# Designing a minibinder against a FAS1 domain-containing protein

A helical glutamate, its negative charge close to a tyrosine and an isoleucine, marks the binding site on this FAS1 domain-containing protein from Auriculariales. The site also takes in other helices and a long loop rich in acidic residues.

Target sequence: MDEFARKETQPSLSDLLTLQSRVSIFHSYLRELEDLNARISATAGEGLNTTILVPTNRAVMALPRKPHLPADEKEDMPVISEQQAHKESQETLHRWIAAHFIPESPISFDATYPTLLDGVSVSFTKVDSTGAPSDYAVKVNDKADARIIDVKEAFNGVMYIIDGTIPVE

Starting minibinder, 80 residues: SLSEEALRFRFRLGDEKAERLGLSAPQREAWFRMLDEAFRRVAAAFPGDGERAARRRRRKLRRAFYETEFEFLVYLAQQQ

Backbone model:
């Protein structure tokens, strides 16, 4: 148990992901990506504060295409090595995961933020008035598609659990 | 039962995935059972010995690996 982070009462974002069984599919995919894991780890340098929008297992299961899978291949495509095919699958996953990362924390629900995926930004729409972060949904393609259903604070950022995913492409 | 192509894919990527996920012995057994079943379905659906047939089958094995990984992650999540 490595809950001896610098702040005795606050885990890292990496620790929080381990504790949230309802996001285990997203977390399993994220663990394949060394750079993004390093960013949220307890040993990351100061100034790498992050806001993660983490889809639930249900939201990931609803995806029409699995995050690793490349676009459909045609029979006349060039032959590529197994190493290159693996690299391309990892790049596809990296783009999808990176779209859920905002490279700053805290954030304001009144602003628009770039994600770690070039060309993808997120904003928020108020959908309720209870005074909690669950009053907001992530706005995707000009409409709110993913409601915040929980928030967990870490010493290196904030995790919002959402009931949808950020579309990539 | 598994073709040489499927066994090489299983050995290279399948073992690496099991290790990265830190699977217990029963979880590792389930992972490889699911993967082997998926690879058998590809072999049955895409037979042939020609270069074009082998290239197509190899692409289908790669897709089957990642589809099976997703199904396995769902299986693990349901074990919570």

That glutamate is target Glu32. The binder meets the site with its first and third helices. Every structure here is a model, and every statement about binding comes from computation rather than measurement. Each round mutates the template, meaning the best binder so far.

Round 1. What happens on changing arginine 20 to glutamate, glutamate 67 to tyrosine and valine 74 to threonine? Prediction: binding is much weaker. In the template, these residues lie against target Glu32, Leu69 and Met61, respectively. The variant cannot be placed reliably, so repulsion between binder Glu20 and target Glu32 is only one possible cause. The template stays.

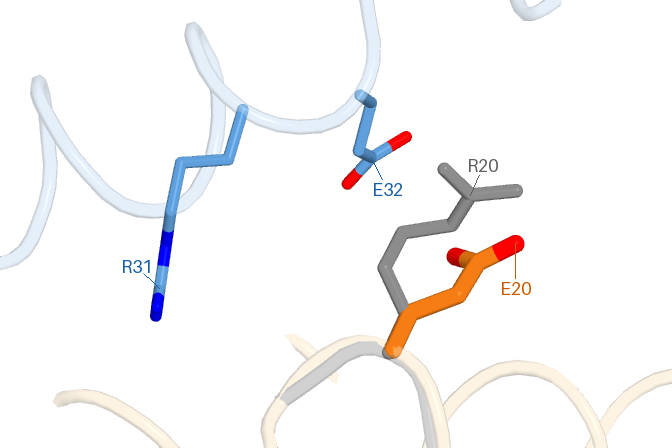
Arginine 20 to glutamate, overlaid on the template's pose near target Arg31 and Glu32, with the old side chain gray, the new one orange and the target blue. Only one of the repeated predictions is pictured each time, with dashes for its possible hydrogen bonds; the description keeps to bonds found in a majority of the models.

Round 2. What does changing leucine 13 to serine do? Prediction: the mutation is about neutral. Leucine, in the first helix, rests on target His86, while the smaller serine finds no lasting partner. That contact appears to contribute little, and the template keeps Leu13.

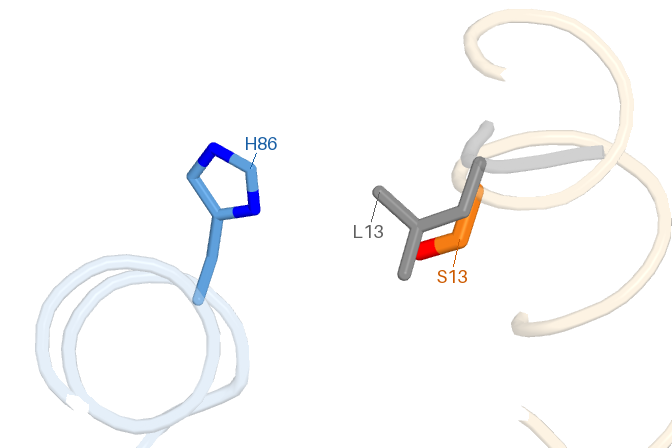
Leucine 13 to serine, beside target His86.

Round 3. How does the binder fare with arginine 59 to tyrosine and glutamate 69 to leucine, both in the third helix? Prediction: affinity rises sharply. Binder Tyr59 gives up arginine's salt bridge to target Glu73, but lies along target Ala71, Asp72 and Glu73 and hydrogen-bonds to that loop's backbone. Binder Leu69 loses a hydrogen bond to target His68 and only grazes the surface, yet removes a negative charge near target Glu32. The first helix also gains contacts, Ala6 with target Glu82 and Phe9 with target Gln83 and His86. Better loop packing, relieved repulsion or both may be responsible. Both mutations enter the template.

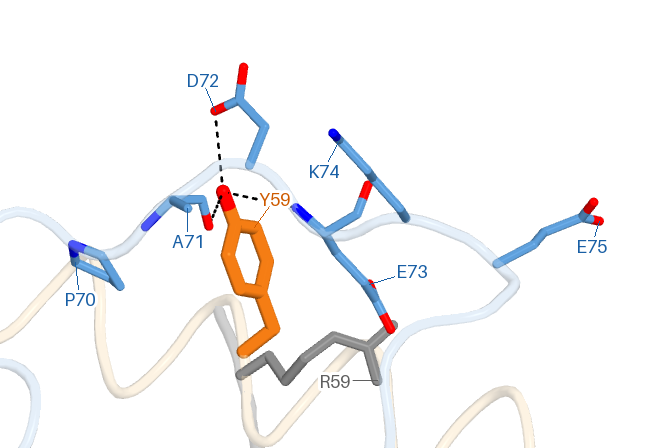
Arginine 59 to tyrosine, along the target loop from Pro70 to Glu75.

Round 4. What follows from lysine 17 to glutamate with leucine 21 to tyrosine? Prediction: the pair is strongly deleterious. In the template's first helix, Lys17 forms a salt bridge with target Glu32 and Leu21 touches target Ser28. No dependable complex emerges for the variant, which is dropped. Charge reversal beside an acid could be at fault, as could the bulkier ring.

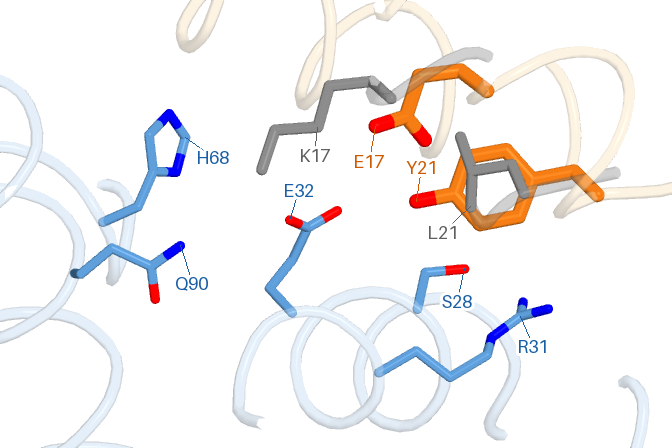
Leucine 21 to tyrosine and lysine 17 to glutamate, near target Ser28, Arg31 and Glu32.

Round 5. What is the effect of phenylalanine 9 to histidine? Prediction: binding is greatly impaired. Binder Phe9 spans target Glu82, Gln83 and His86. Histidine reaches only Glu82, and binder Ala6 loses its contact too. This stretch of target helix seems to need the larger, less polar ring, so Phe9 stays.

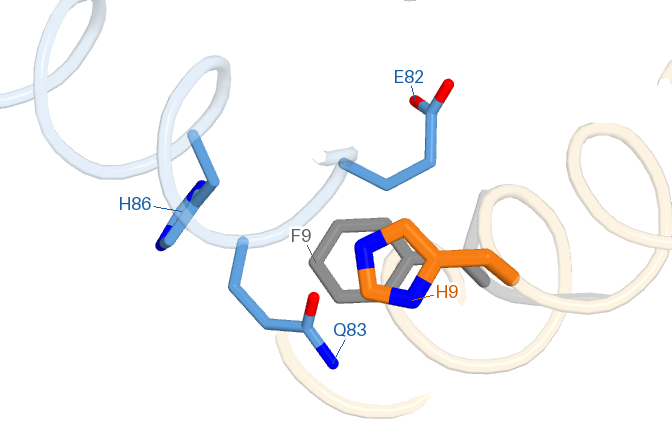
Phenylalanine 9 to histidine, with target Glu82, Gln83 and His86.

Round 6. What about tyrosine 59 to arginine, leucine 61 to isoleucine and glutamate 67 to aspartate? Prediction: affinity falls. Binder Arg59 hydrogen-bonds to the target backbone at Glu75 instead of Ala71 and Glu73. Binder Asp67 trades packing against target Leu69 for a salt bridge with target Lys66, while position 61 stays off the interface. First-helix contacts also rearrange, bringing binder Glu5 near the like-charged target Glu82. Losing the tyrosine is a plausible cause, though not isolated here. The template is unchanged.

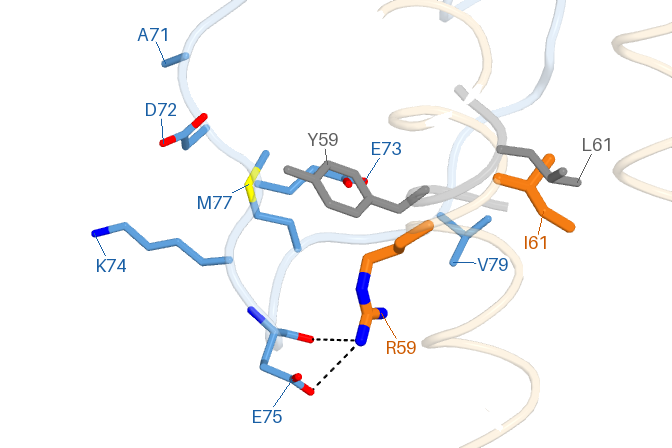
Tyrosine 59 to arginine and leucine 61 to isoleucine, near target Ala71 through Glu75.

Round 7. How do leucine 21 to phenylalanine, arginine 63 to histidine and valine 74 to isoleucine act together? Prediction: the variant binds far more weakly. Binder positions 21 and 74 still touch target Ser28 and Met61. Binder His63 remains against target Leu69 and Pro70, but lacks arginine's hydrogen bond to the Pro70 backbone and its salt bridge to target Asp72. These losses, along with reduced first-helix packing, may explain the drop. None of the mutations is kept.

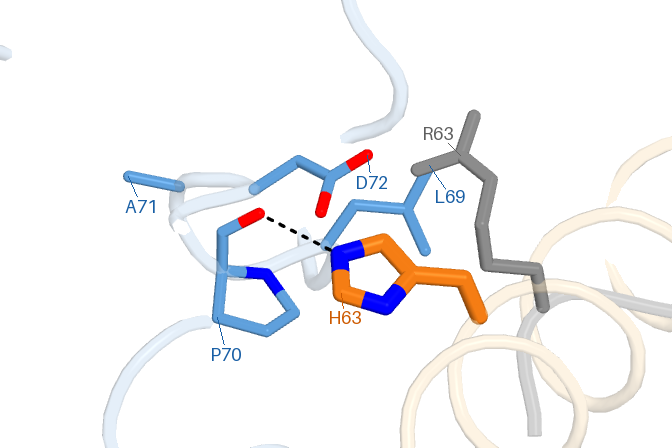
Arginine 63 to histidine, beside target Leu69 through Asp72.

Round 8. What comes of leucine 21 to methionine, glutamate 67 to valine and glutamine 80 to arginine? Prediction: the set weakens binding. Binder Met21 lets go of target Ser28, and Val67 only brushes target Leu69. At the binder's tip, Arg80 loses glutamine's hydrogen bond to target Ser24 and most of its contact with target Ser21. Binder Ala6 and Phe9 lose packing as well, so several small losses may add up. The template stands.

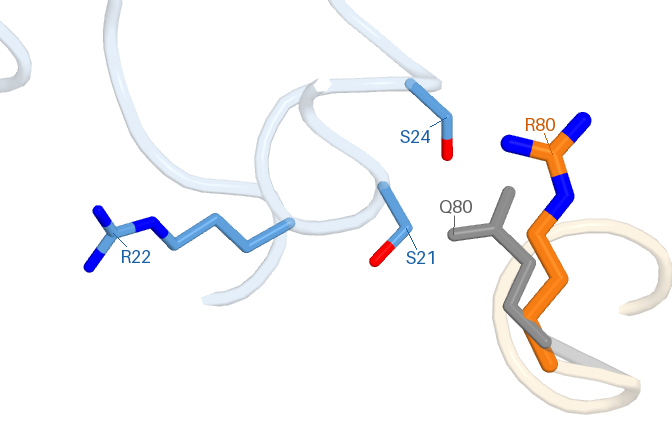
Glutamine 80 to arginine, with target Ser21, Arg22 and Ser24.

Round 9. What happens with alanine 6 to lysine, arginine 58 to isoleucine and phenylalanine 70 to valine? Prediction: affinity falls steeply. In the template, Ala6 meets target Glu82, Arg58 skims target Val79 and Glu82, and Phe70 lies against target Met61 and Lys66. Valine may be too short to replace that ring, but the variant's placement is too uncertain to tell. It is set aside.

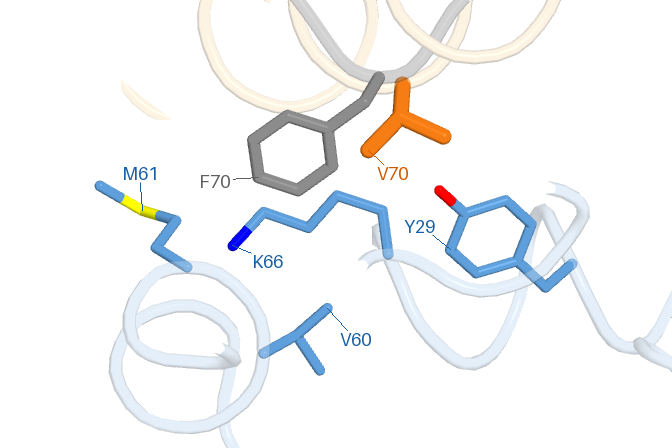
Phenylalanine 70 to valine, overlaid on the template's pose near target Tyr29, Val60, Met61 and Lys66.

Round 10. How does binding respond to arginine 20 to phenylalanine, serine 24 to threonine and glutamate 67 to aspartate? Prediction: it is severely impaired. Binder position 20 still hydrogen-bonds with target Arg31, now through its own backbone, and adds packing there. Binder Asp67 again leaves target Leu69 for Lys66, and loop position 24 has no stable contact either way. The whole binder shifts and sheds contacts at Ala6 and Phe9, which may outweigh the gains. The template stays.

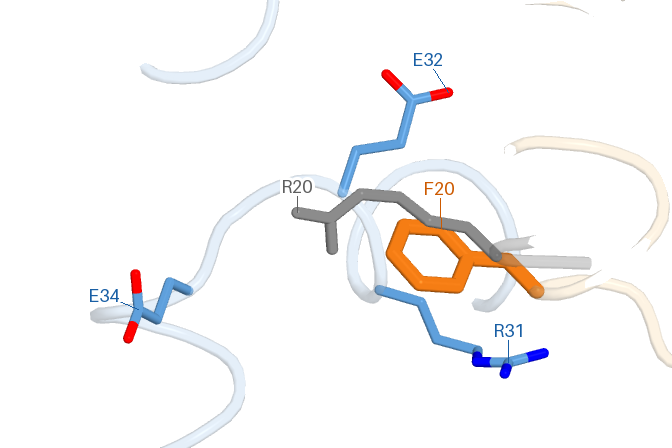
Arginine 20 to phenylalanine, near target Arg31, Glu32 and Glu34.

Round 11. What do arginine 10 to histidine, arginine 52 to lysine and leucine 73 to tyrosine do? Prediction: together they improve binding. Binder His10 touches target Glu82 without the former salt bridge, and Lys52 loses the bridge to target Glu75. Binder Tyr73 stays against target Ser28 and Tyr29 and adds a hydrogen bond to target Glu32, while binder Arg58 gains one to the backbone of target Ile80. The new bonds may more than repay the lost bridges. All three mutations join the template.

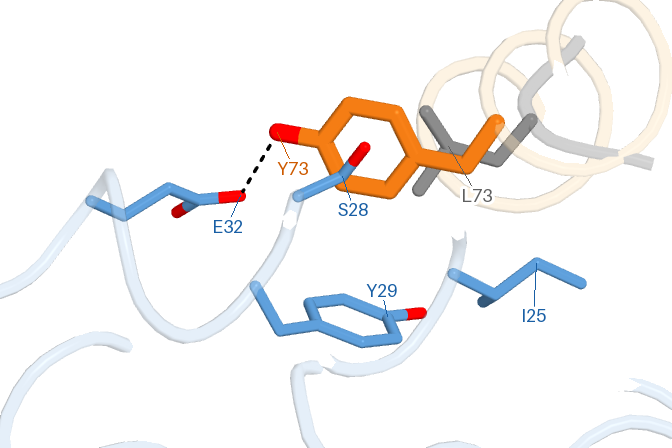
Leucine 73 to tyrosine, with target Ile25, Ser28, Tyr29 and Glu32.

Round 12. What follows from lysine 17 to leucine? Prediction: the mutation is beneficial. A salt bridge to target Glu32 gives way to simple packing against the same residue. Surface salt bridges often yield little because both charges must shed water, so nonpolar contact may serve better here. The template takes Leu17.

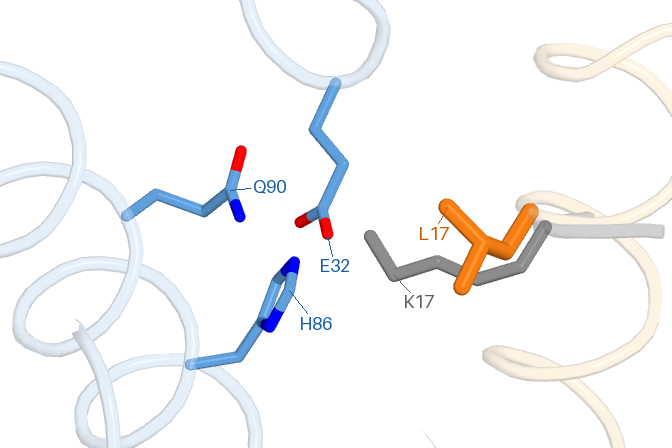
Lysine 17 to leucine, near target Glu32, His86 and Gln90.

Round 13. How does tyrosine 59 to lysine fare? Prediction: it is highly deleterious. Binder Tyr59 lies against target Asp72 and Glu73 and bonds to the loop's backbone, whereas the lysine variant has no trustworthy bound arrangement. With the arginine comparisons in rounds 3 and 6, this suggests that the ring and its hydrogen bonds matter more than positive charge, despite the loop's acidity. Tyr59 remains.

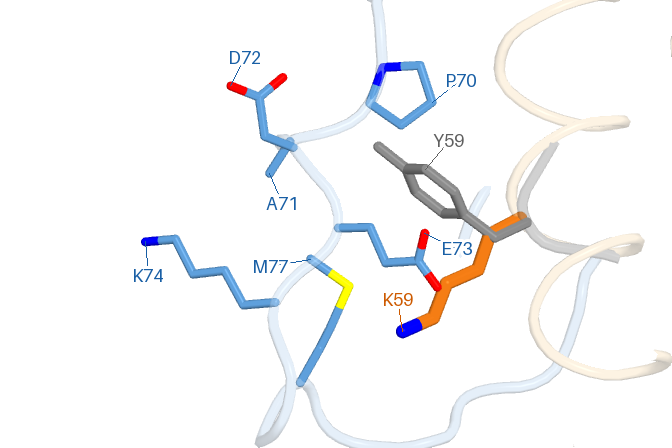
Tyrosine 59 to lysine, overlaid on the template's pose beside target Pro70 through Lys74.

Round 14. What is the effect of leucine 76 to glutamine? Prediction: affinity is essentially unchanged. This third-helix leucine has no consistent target partner, and glutamine only just reaches target Ser28. The position seems peripheral, and the template keeps Leu76.

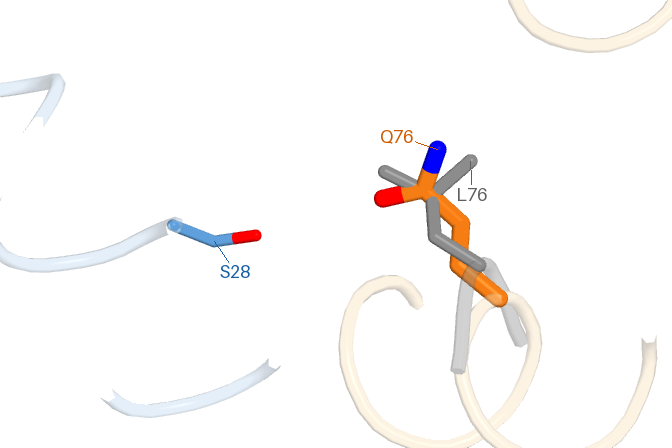
Leucine 76 to glutamine, beside target Ser28.

Round 15. What does tyrosine 73 to isoleucine do? Prediction: the variant binds much more weakly. Isoleucine still contacts target Ile25, Ser28 and Tyr29 but cannot hydrogen-bond to target Glu32, and binder Arg58 loses its bond to target Ile80. The earlier leucine also lacks a hydroxyl, supporting the inference that tyrosine's polar tip matters here. Tyr73 is retained.

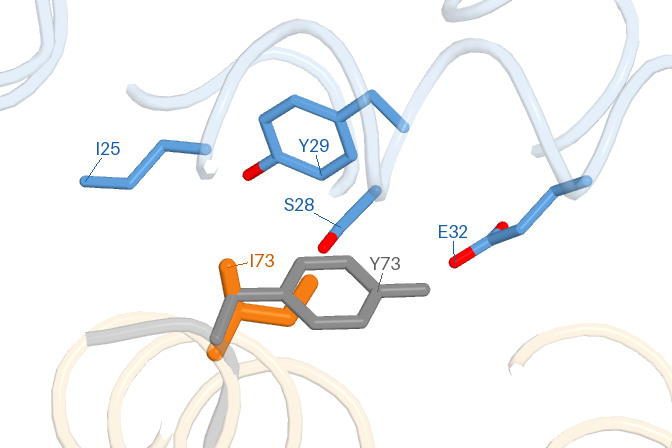
Tyrosine 73 to isoleucine, with target Ile25, Ser28, Tyr29 and Glu32.

The best design is the template from round 12, which has a confidently modelled interface and is predicted to bind far more tightly than the start. It carries arginine 10 to histidine, lysine 17 to leucine, arginine 52 to lysine, arginine 59 to tyrosine, glutamate 69 to leucine and leucine 73 to tyrosine.

Final sequence: SLSEEALRFHFRLGDELAERLGLSAPQREAWFRMLDEAFRRVAAAFPGDGEKAARRRRYKLRRAFYETLFEFYVYLAQQQ

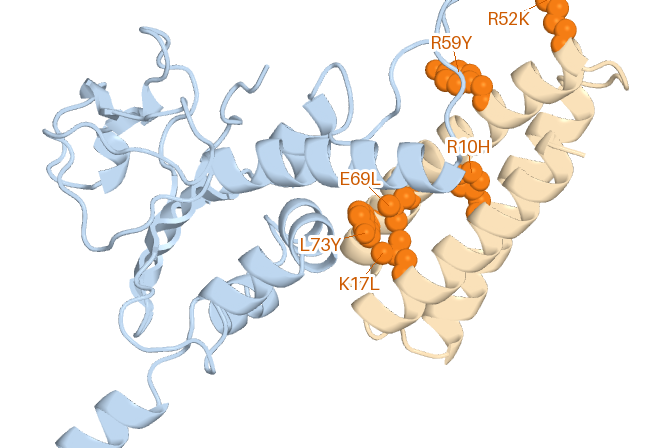
The final complex, with the target pale blue, the binder pale orange and side chains that differ from the start as orange spheres.

Against this target, the predictions most clearly favor three aromatic binder residues: Phe9 across target Glu82, Gln83 and His86, Tyr59 bonded to the acidic loop's backbone, and Tyr73 lying on target Ile25, Ser28 and Tyr29 while bonding to Glu32. Near that glutamate they favor leucine over lysine at binder position 17 and, less certainly, leucine over glutamate at 69.

Combined mutations give weaker support for keeping binder Arg63 against target Asp72, a large hydrophobic residue at 70 against target Met61, and binder Leu21 and Glu67. Binder Tyr66 is well embedded in the interface but untested, while positions 13 and 76 each tolerate a polar replacement. The predictions argue against replacing the three key rings with the smaller or nonaromatic side chains tried, probably against acids near target Glu32, and against assuming that an acidic surface is always best met with positive charge.